Engineer: The target is a response regulator from Eisenbergiella, possibly just one domain of it: MEVVIFYDKEAEWYKQCMSEPETDCRLYFRPWEKVYENEWLEEGGPSLAAVVVNGAAGMNCCHEIRKRSRGLPVLWVSDQEGFLAESRRIPVQEFWTQPVSCRLLKRIIQCMLAEYRKSRPSG

The starting binder is a nanobody, numbered sequentially rather than by an antibody scheme: QVQLVESGGGLVQAEGSLRLSCLVSGDVSDIYFMGWYRQAPGKQREFVARITEEDHILYADSVRGRFTISKDNSKKTLYLQMGSLQPEDTAVYYCRLLSDLFYWGQGTQVTVSS

Structure prediction before any mutation:
């Protein structure tokens, strides 16, 4: 399974701790501005998108993902709990606020991938 | 086998209070968070409150200031103290746990009458 992780400068450190070979899925890190490009959607696109982006940029990133894919599961990690209501309107499947450890982020992603498979018929 | 058992729901008058409990039974090694969700008839299940293993707390805007989440690790129990209850709080309340999987309880009904 493939997971795209959109990040801002404050979240770039996740690249180091998340790249360790202990997950059974491929993680692809992209600066959040890359959400507006087509590259991350190529070859059938990811199974999950994580947005680890503070402030309104994170909200805009989630909106763009939802505009391009209505069914893609989205995890949004923000620095502002005030975005919780907007997360429901977009919608995203999981909304979390910092601090989120690398271990917790990996666990949420793994559990979302497992839960998504259970809720959808697979081919 | 892991089970989440909610209790403390019931019928209460508007402006009243209830305390919900969620007991975690079974062998659970690593609990990353516990939380409360609710579902009113005809609506999607919505987030209410969560507490992480590091005691970080998040509330939905609709309940902030009225509800208090807490846990007792020695009893493996999650609590939700609900105050100033309104008819809009009427729902089935579910306990949720993140460990090796997401776990859900069967729910407890809270009904707030005007």
């Amino acid at each position: 399974m493939e997971v795209v992780i959109f990040y801002d400068k404050e979240a770039e450190w996740y690249k180091q701790c998340m790249s360790e070979p202990e997950t059974d899925c491929r993680l692809y890190f992209r600066p959040w501005e890359k959400v507006y490009e087509n590259e991350w959607l190529e070859e059938g696109g990811p199974s999950l998108a994580a947005v680890v982006v503070n402030g309104a940029a994170g909200m805009n990133c989630c909106h763009e993902i939802r505009k391009r894919s209505r069914g893609l599961p989205v995890l949004w990690v923000s620095d502002q709990e005030g975005f919780l209501a907007e997360s429901r309107r977009i919608p995203v499947q999981e909304f979390w606020t910092q601090p989120v450890s690398c271990r917790l982020l990996k666990r949420i992603i793994q559990c979302m991938l497992a839960e998504y498979r259970k809720s959808r018929p697979s081919g | 086998q892991v089970q989440l058992v909610e209790s403390g729901g019931g019928l209460v008058q508007a402006e009243g209070s209830l305390r919900l409990s969620c007991l975690v039974s079974g062998d659970v090694s690593d609990i990353y968070f516990m939380g409360w969700y609710r579902q009113a008839p005809g609506k999607q299940r919505e987030f209410v409150a969560r507490i992480t293993e590091e005691d970080h707390i998040l509330y939905a805007d609709s309940v902030r200031g009225r509800f208090t989440i807490s846990k007792d690790n020695s009893k493996k129990t999650l609590y939700l103290q609900m105050g100033s209850l309104q008819p809009e709080d009427t729902a089935v309340y579910y306990c949720r746990l993140l460990s090796d999987l997401f776990y859900w309880g069967q729910g407890t009904q809270v009904t707030v009458s005007s």

Where does it sit?

Analyst: Across a target helix bearing Arg103, Leu104, Arg107, Ile108 and Cys111, the strand with Glu94 and Trp96, and the loop around Pro99. The binder's framework reaches the target's Glu81 and Arg88. All structures and binding effects here are computed estimates that experiments would have to confirm.

Engineer: Taking that design as the reference, how does H56P, in CDR2, change binding?

Analyst: It boosts predicted binding greatly, and this mutant becomes the reference. The binder's His56 rested against the target's Pro99, which proline only grazes. The pose shifts, and the binder's Arg50 gains hydrogen bonds to the target backbone at Thr97 and Pro99, though it leaves Trp96. Proline restricts a loop's shape, which may favor this new seating.

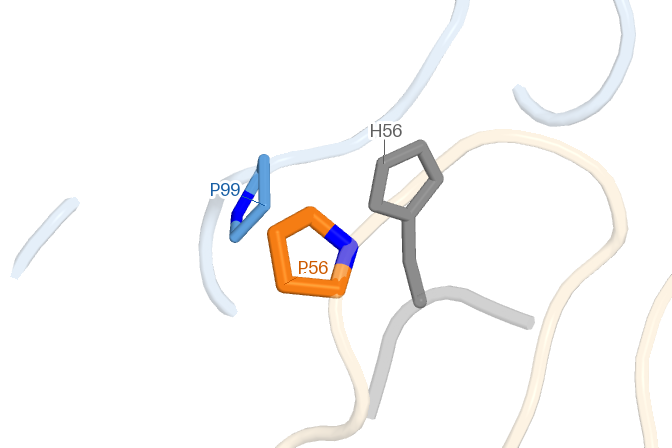
H56P beside target Pro99, with the old binder laid onto the new pose, the old side chain gray, the new orange and target residues blue. Only one of the repeated predictions is pictured each time, with dashes for its possible hydrogen bonds; the description keeps to bonds found in a majority of the models.

Engineer: In what direction, if any, would D30Q, R50V and S99E together move binding?

Analyst: Sharply downward, by prediction. The binder's position 30, in CDR1, has no steady contact either way, and its Glu99, in CDR3, gains a backbone hydrogen bond with the target's Arg107. But valine cannot replace Arg50's bonds to the target backbone. That is a likely cost, though the edits aren't separated.

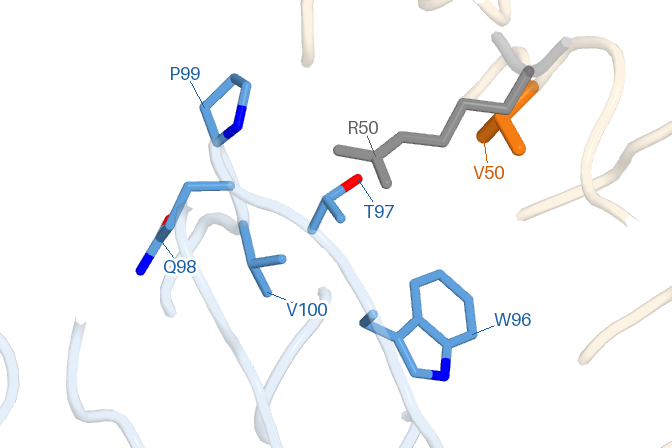
R50V near the target stretch from Trp96 to Val100.

Engineer: Is the L101R mutant, in CDR3, worth pursuing?

Analyst: Yes, it is predicted to bind better and becomes the reference. The leucine only brushed the target's Cys111 and Ala114, so there was little to lose. Arginine lies near the target's Lys118, a like charge, which hardly explains a gain. Elsewhere, the binder's Arg50 recovers its contact with the target's Trp96.

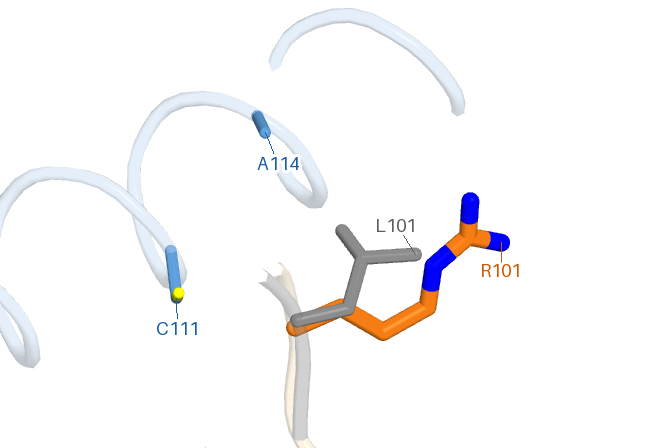
L101R with target Cys111 and Ala114.

Engineer: What happens to affinity with D55G, R101G and F102G?

Analyst: Predicted affinity falls steeply. The binder's Asp55, in CDR2, hydrogen-bonded to the backbone of the target's Ser101, and its Phe102, in CDR3, lay against the target's Glu94, Trp96, Ile108 and Cys111. The glycines keep almost none of this, and the one replacing Arg101 has no steady contact. The pose shifts too. Lost packing and looser loops could both contribute.

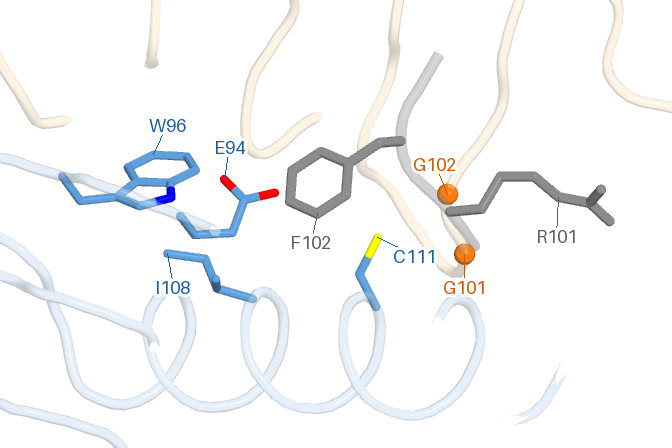
F102G and R101G with target Glu94, Trp96, Ile108 and Cys111.

Engineer: Does the L98F mutant hold onto the target as well as the reference?

Analyst: No, it is predicted to hold on far less well. The binder's Leu98, in CDR3, nestles against the target's Arg107, Ile108 and Cys111. With phenylalanine, no reliable placement of the binder emerges. The rigid ring may be too bulky there.

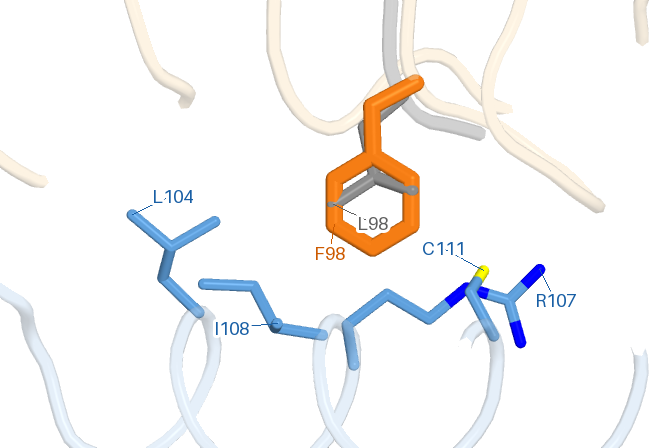
L98F with target Leu104, Arg107, Ile108 and Cys111.

Engineer: How do Y32K, E53D and L58S change binding?

Analyst: They boost predicted binding greatly, and all are carried into the new reference. In CDR1, Tyr32 leaned on the target's Arg103 and Arg107, whereas lysine sits near Arg103 despite their like charges. In CDR2, Asp53 keeps the salt bridge to that arginine, and position 58 stays peripheral. The binder's Phe33 trades the target's Trp96 for Leu104 and Arg107. That repacking may help, but this mutant alone can't apportion credit.

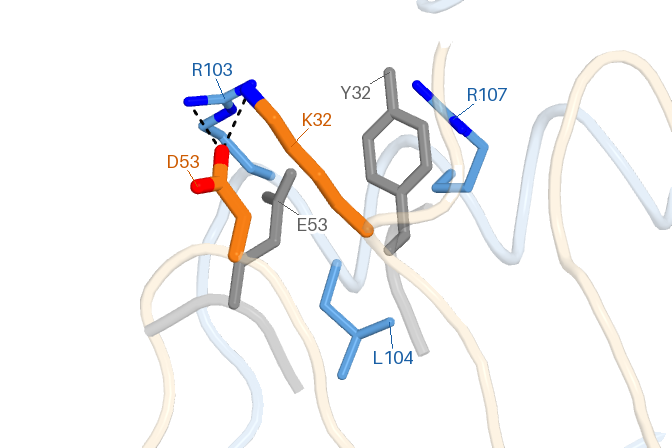
Y32K and E53D with target Arg103, Leu104 and Arg107.

Engineer: Which way would E54L, D55E and R96K move binding?

Analyst: Far downward in the prediction, with no trustworthy pose. The binder's Glu54 formed a salt bridge with the target's Arg103, its Asp55 hydrogen-bonded to the target's Ser101, and its Arg96, in CDR3, paired with the target's Glu94. Leucine removes a charge, and the other edits alter reach or geometry. Any could be responsible.

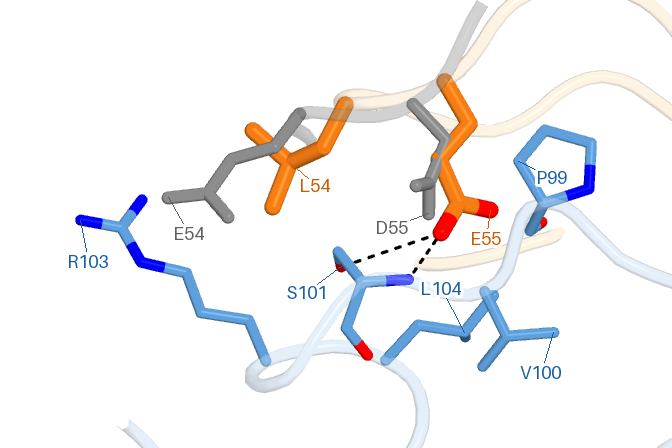
D55E and E54L with target Pro99, Val100, Ser101, Arg103 and Leu104.

Engineer: Is E54D worth pursuing?

Analyst: Not for binding, which is predicted to be about unchanged, so the reference stays. Aspartate keeps both the packing and the salt bridge with the target's Arg103. Either acid apparently reaches that flexible partner.

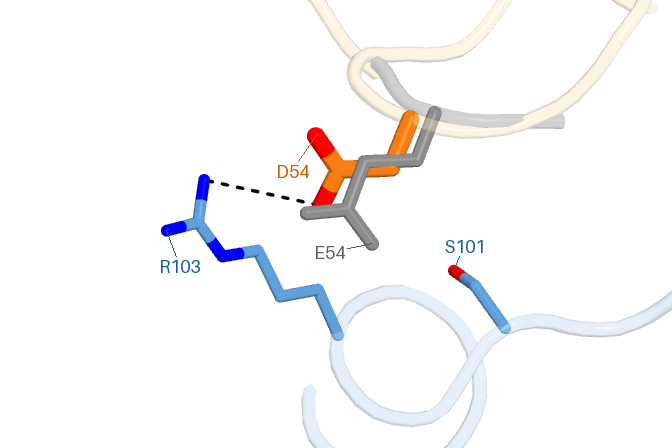
E54D with target Ser101 and Arg103.

Engineer: What does L98M do to affinity?

Analyst: Computed affinity drops a long way. Methionine still meets the target's Arg107, Ile108 and Cys111, but loses the contact with Trp96 and the backbone hydrogen bond with Arg107 that leucine has in this reference. Taken with the phenylalanine result, this suggests that leucine's branched shape matters beyond its hydrophobicity.

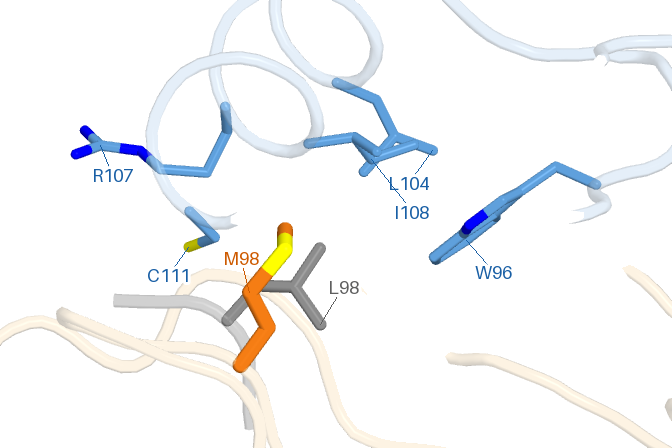
L98M with target Trp96, Leu104, Arg107, Ile108 and Cys111.

Engineer: Does the D100R mutant, in CDR3, hold on as well?

Analyst: No, its modelled hold is much weaker. The aspartate only skimmed the target's Gln110 and Ala114, and arginine similarly skims Arg107, Cys111 and Ala114. Elsewhere, the binder's Arg50 loses its packing against the target's Trp96 and Leu104. Extra positive charge beside an arginine-bearing helix may be unfavorable, but the local contacts explain little.

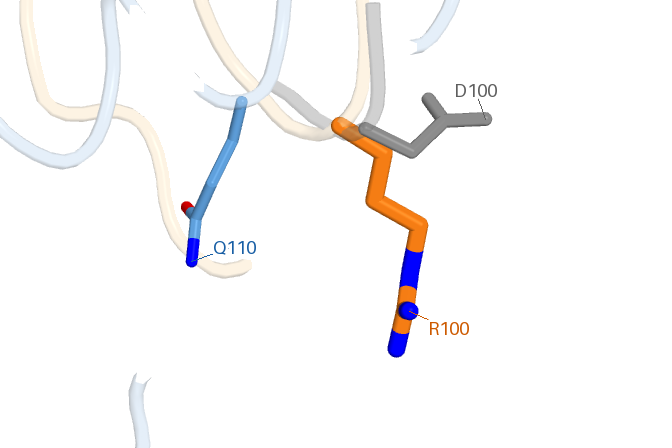
D100R with target Gln110.

Engineer: How does R50Y change binding?

Analyst: It erodes predicted binding severely. Tyrosine keeps the contact with the target's Leu104 and the hydrogen bond to the Pro99 backbone, but loses Trp96 and the bond to Thr97. It seems unable to match arginine's combination of a long stem and a tip rich in hydrogen-bond donors.

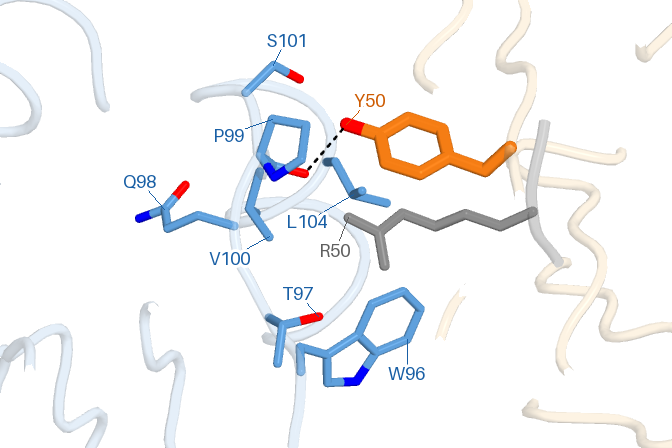
R50Y with the target stretch from Trp96 to Ser101, and Leu104.

Engineer: Where would R50W, T52E and F102R take binding?

Analyst: Downward, the prediction says. The binder's Trp50 keeps contact with the target's Trp96 and Leu104 but drops the backbone bonds. Its Glu52, in CDR2, trades the target's Leu104 for a hydrogen bond to Ser101 and a salt bridge to Arg103, while the binder's Glu54 loses its own bridge. Arg102 on the binder pairs with the target's Glu94 and Glu115. The new pairings apparently don't cover the losses.

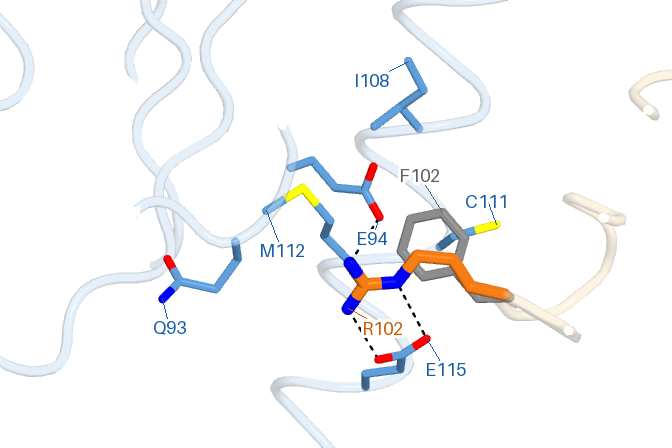
F102R with target Glu94, Ile108, Cys111, Met112 and Glu115.

Engineer: Is R50G worth pursuing?

Analyst: No, it is expected to bind far worse. Glycine retains none of arginine's contacts, and the pose shifts, bringing the binder's Arg45 near the target's like-charged Arg88. This suggests that Arg50 helps set the binder's orientation.

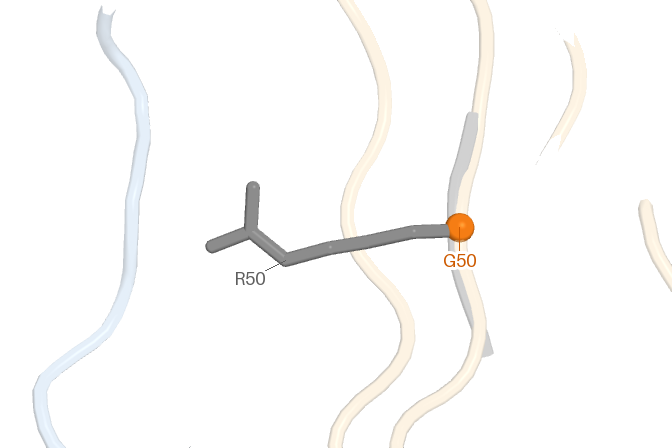
R50G, with the old binder laid onto the new pose and no target residue near enough to draw.

Engineer: What happens to affinity with K32Y, which restores the starting residue?

Analyst: Predicted affinity falls sharply. Tyrosine again leans on the target's Arg103 and Arg107, and the binder's Phe33 retreats from Leu104 and Arg107 to Trp96. So lysine itself matters in this background, despite the neighboring positive charge. Perhaps it leaves room for Phe33 against the helix.

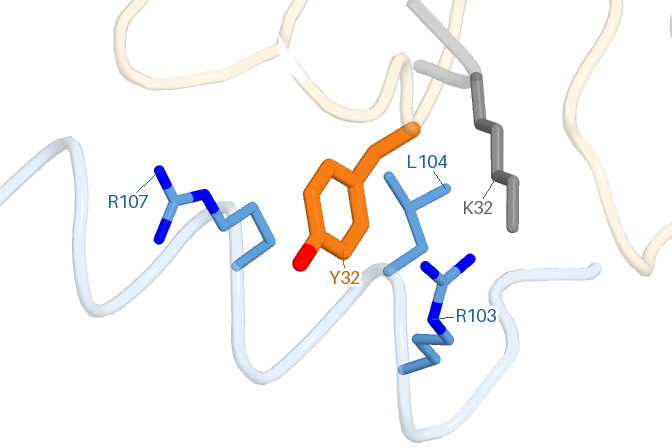
K32Y with target Arg103, Leu104 and Arg107.

Engineer: With D55G, D100N and F102L, does the binder hold on as well?

Analyst: No, far less well by prediction, and its placement becomes uncertain. Glycine removes the side chain that bonded to the target's Ser101, asparagine neutralizes a peripheral charge, and leucine replaces the ring lying against the target's Glu94, Cys111, Met112 and Glu115. Their separate costs are unknown.

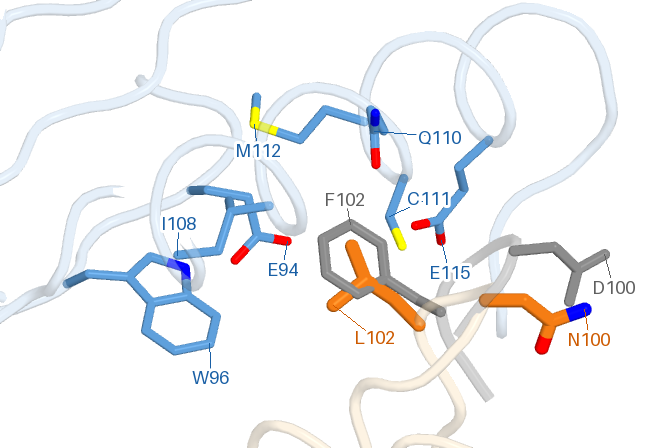
F102L and D100N with target Glu94, Gln110, Cys111, Met112 and Glu115.

Engineer: And how does R50D change binding?

Analyst: It erodes predicted binding heavily, leaving no dependable pose. Aspartate is short and cannot donate arginine's hydrogen bonds to the target backbone at Thr97 and Pro99, a plausible reason for the loss.

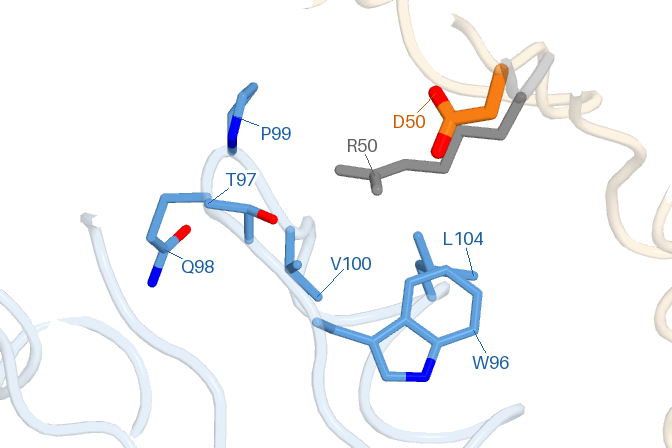
R50D with the target stretch from Trp96 to Val100, and Leu104.

Engineer: Which design comes out best overall?

Analyst: The reference carrying Y32K, E53D, H56P, L58S and L101R. It has a confidently modelled interface and is predicted to bind far better than the start: QVQLVESGGGLVQAEGSLRLSCLVSGDVSDIKFMGWYRQAPGKQREFVARITDEDPISYADSVRGRFTISKDNSKKTLYLQMGSLQPEDTAVYYCRLLSDRFYWGQGTQVTVSS

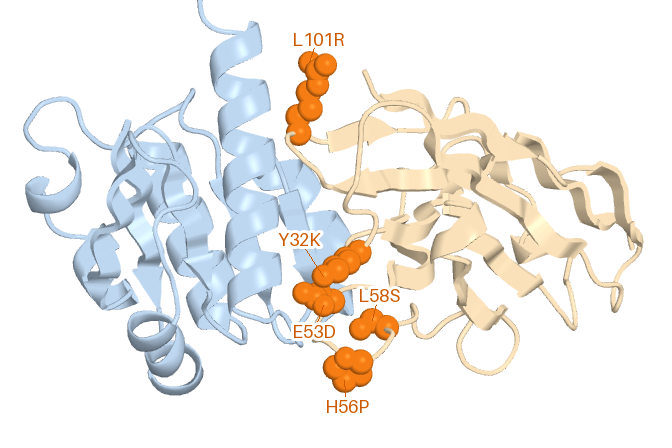
The final complex, with the target pale blue, the binder pale orange and side chains that differ from the start as orange spheres.

Engineer: What does this target want from a binder?

Analyst: The predictions favor arginine at binder position 50, spanning the target's Trp96 and Leu104 while bonding to the nearby backbone, and leucine at 98 against the helix. They also favor the binder's Pro56, Arg101 and Lys32, the last with Phe33 on the helix beside it.

The best design sets acids at binder positions 53 and 54 against the target's Arg103, with either acid serving at 54. Its Asp55 meets the target's Ser101, its Arg96 pairs with Glu94, and its Phe102 covers Cys111 and Met112, though none of those binder residues was changed alone.

The predictions argue against replacing the binder's Arg50, swapping Leu98 for methionine or phenylalanine, restoring Tyr32, or putting arginine at 100. Fit seems to matter more here than simple charge matching.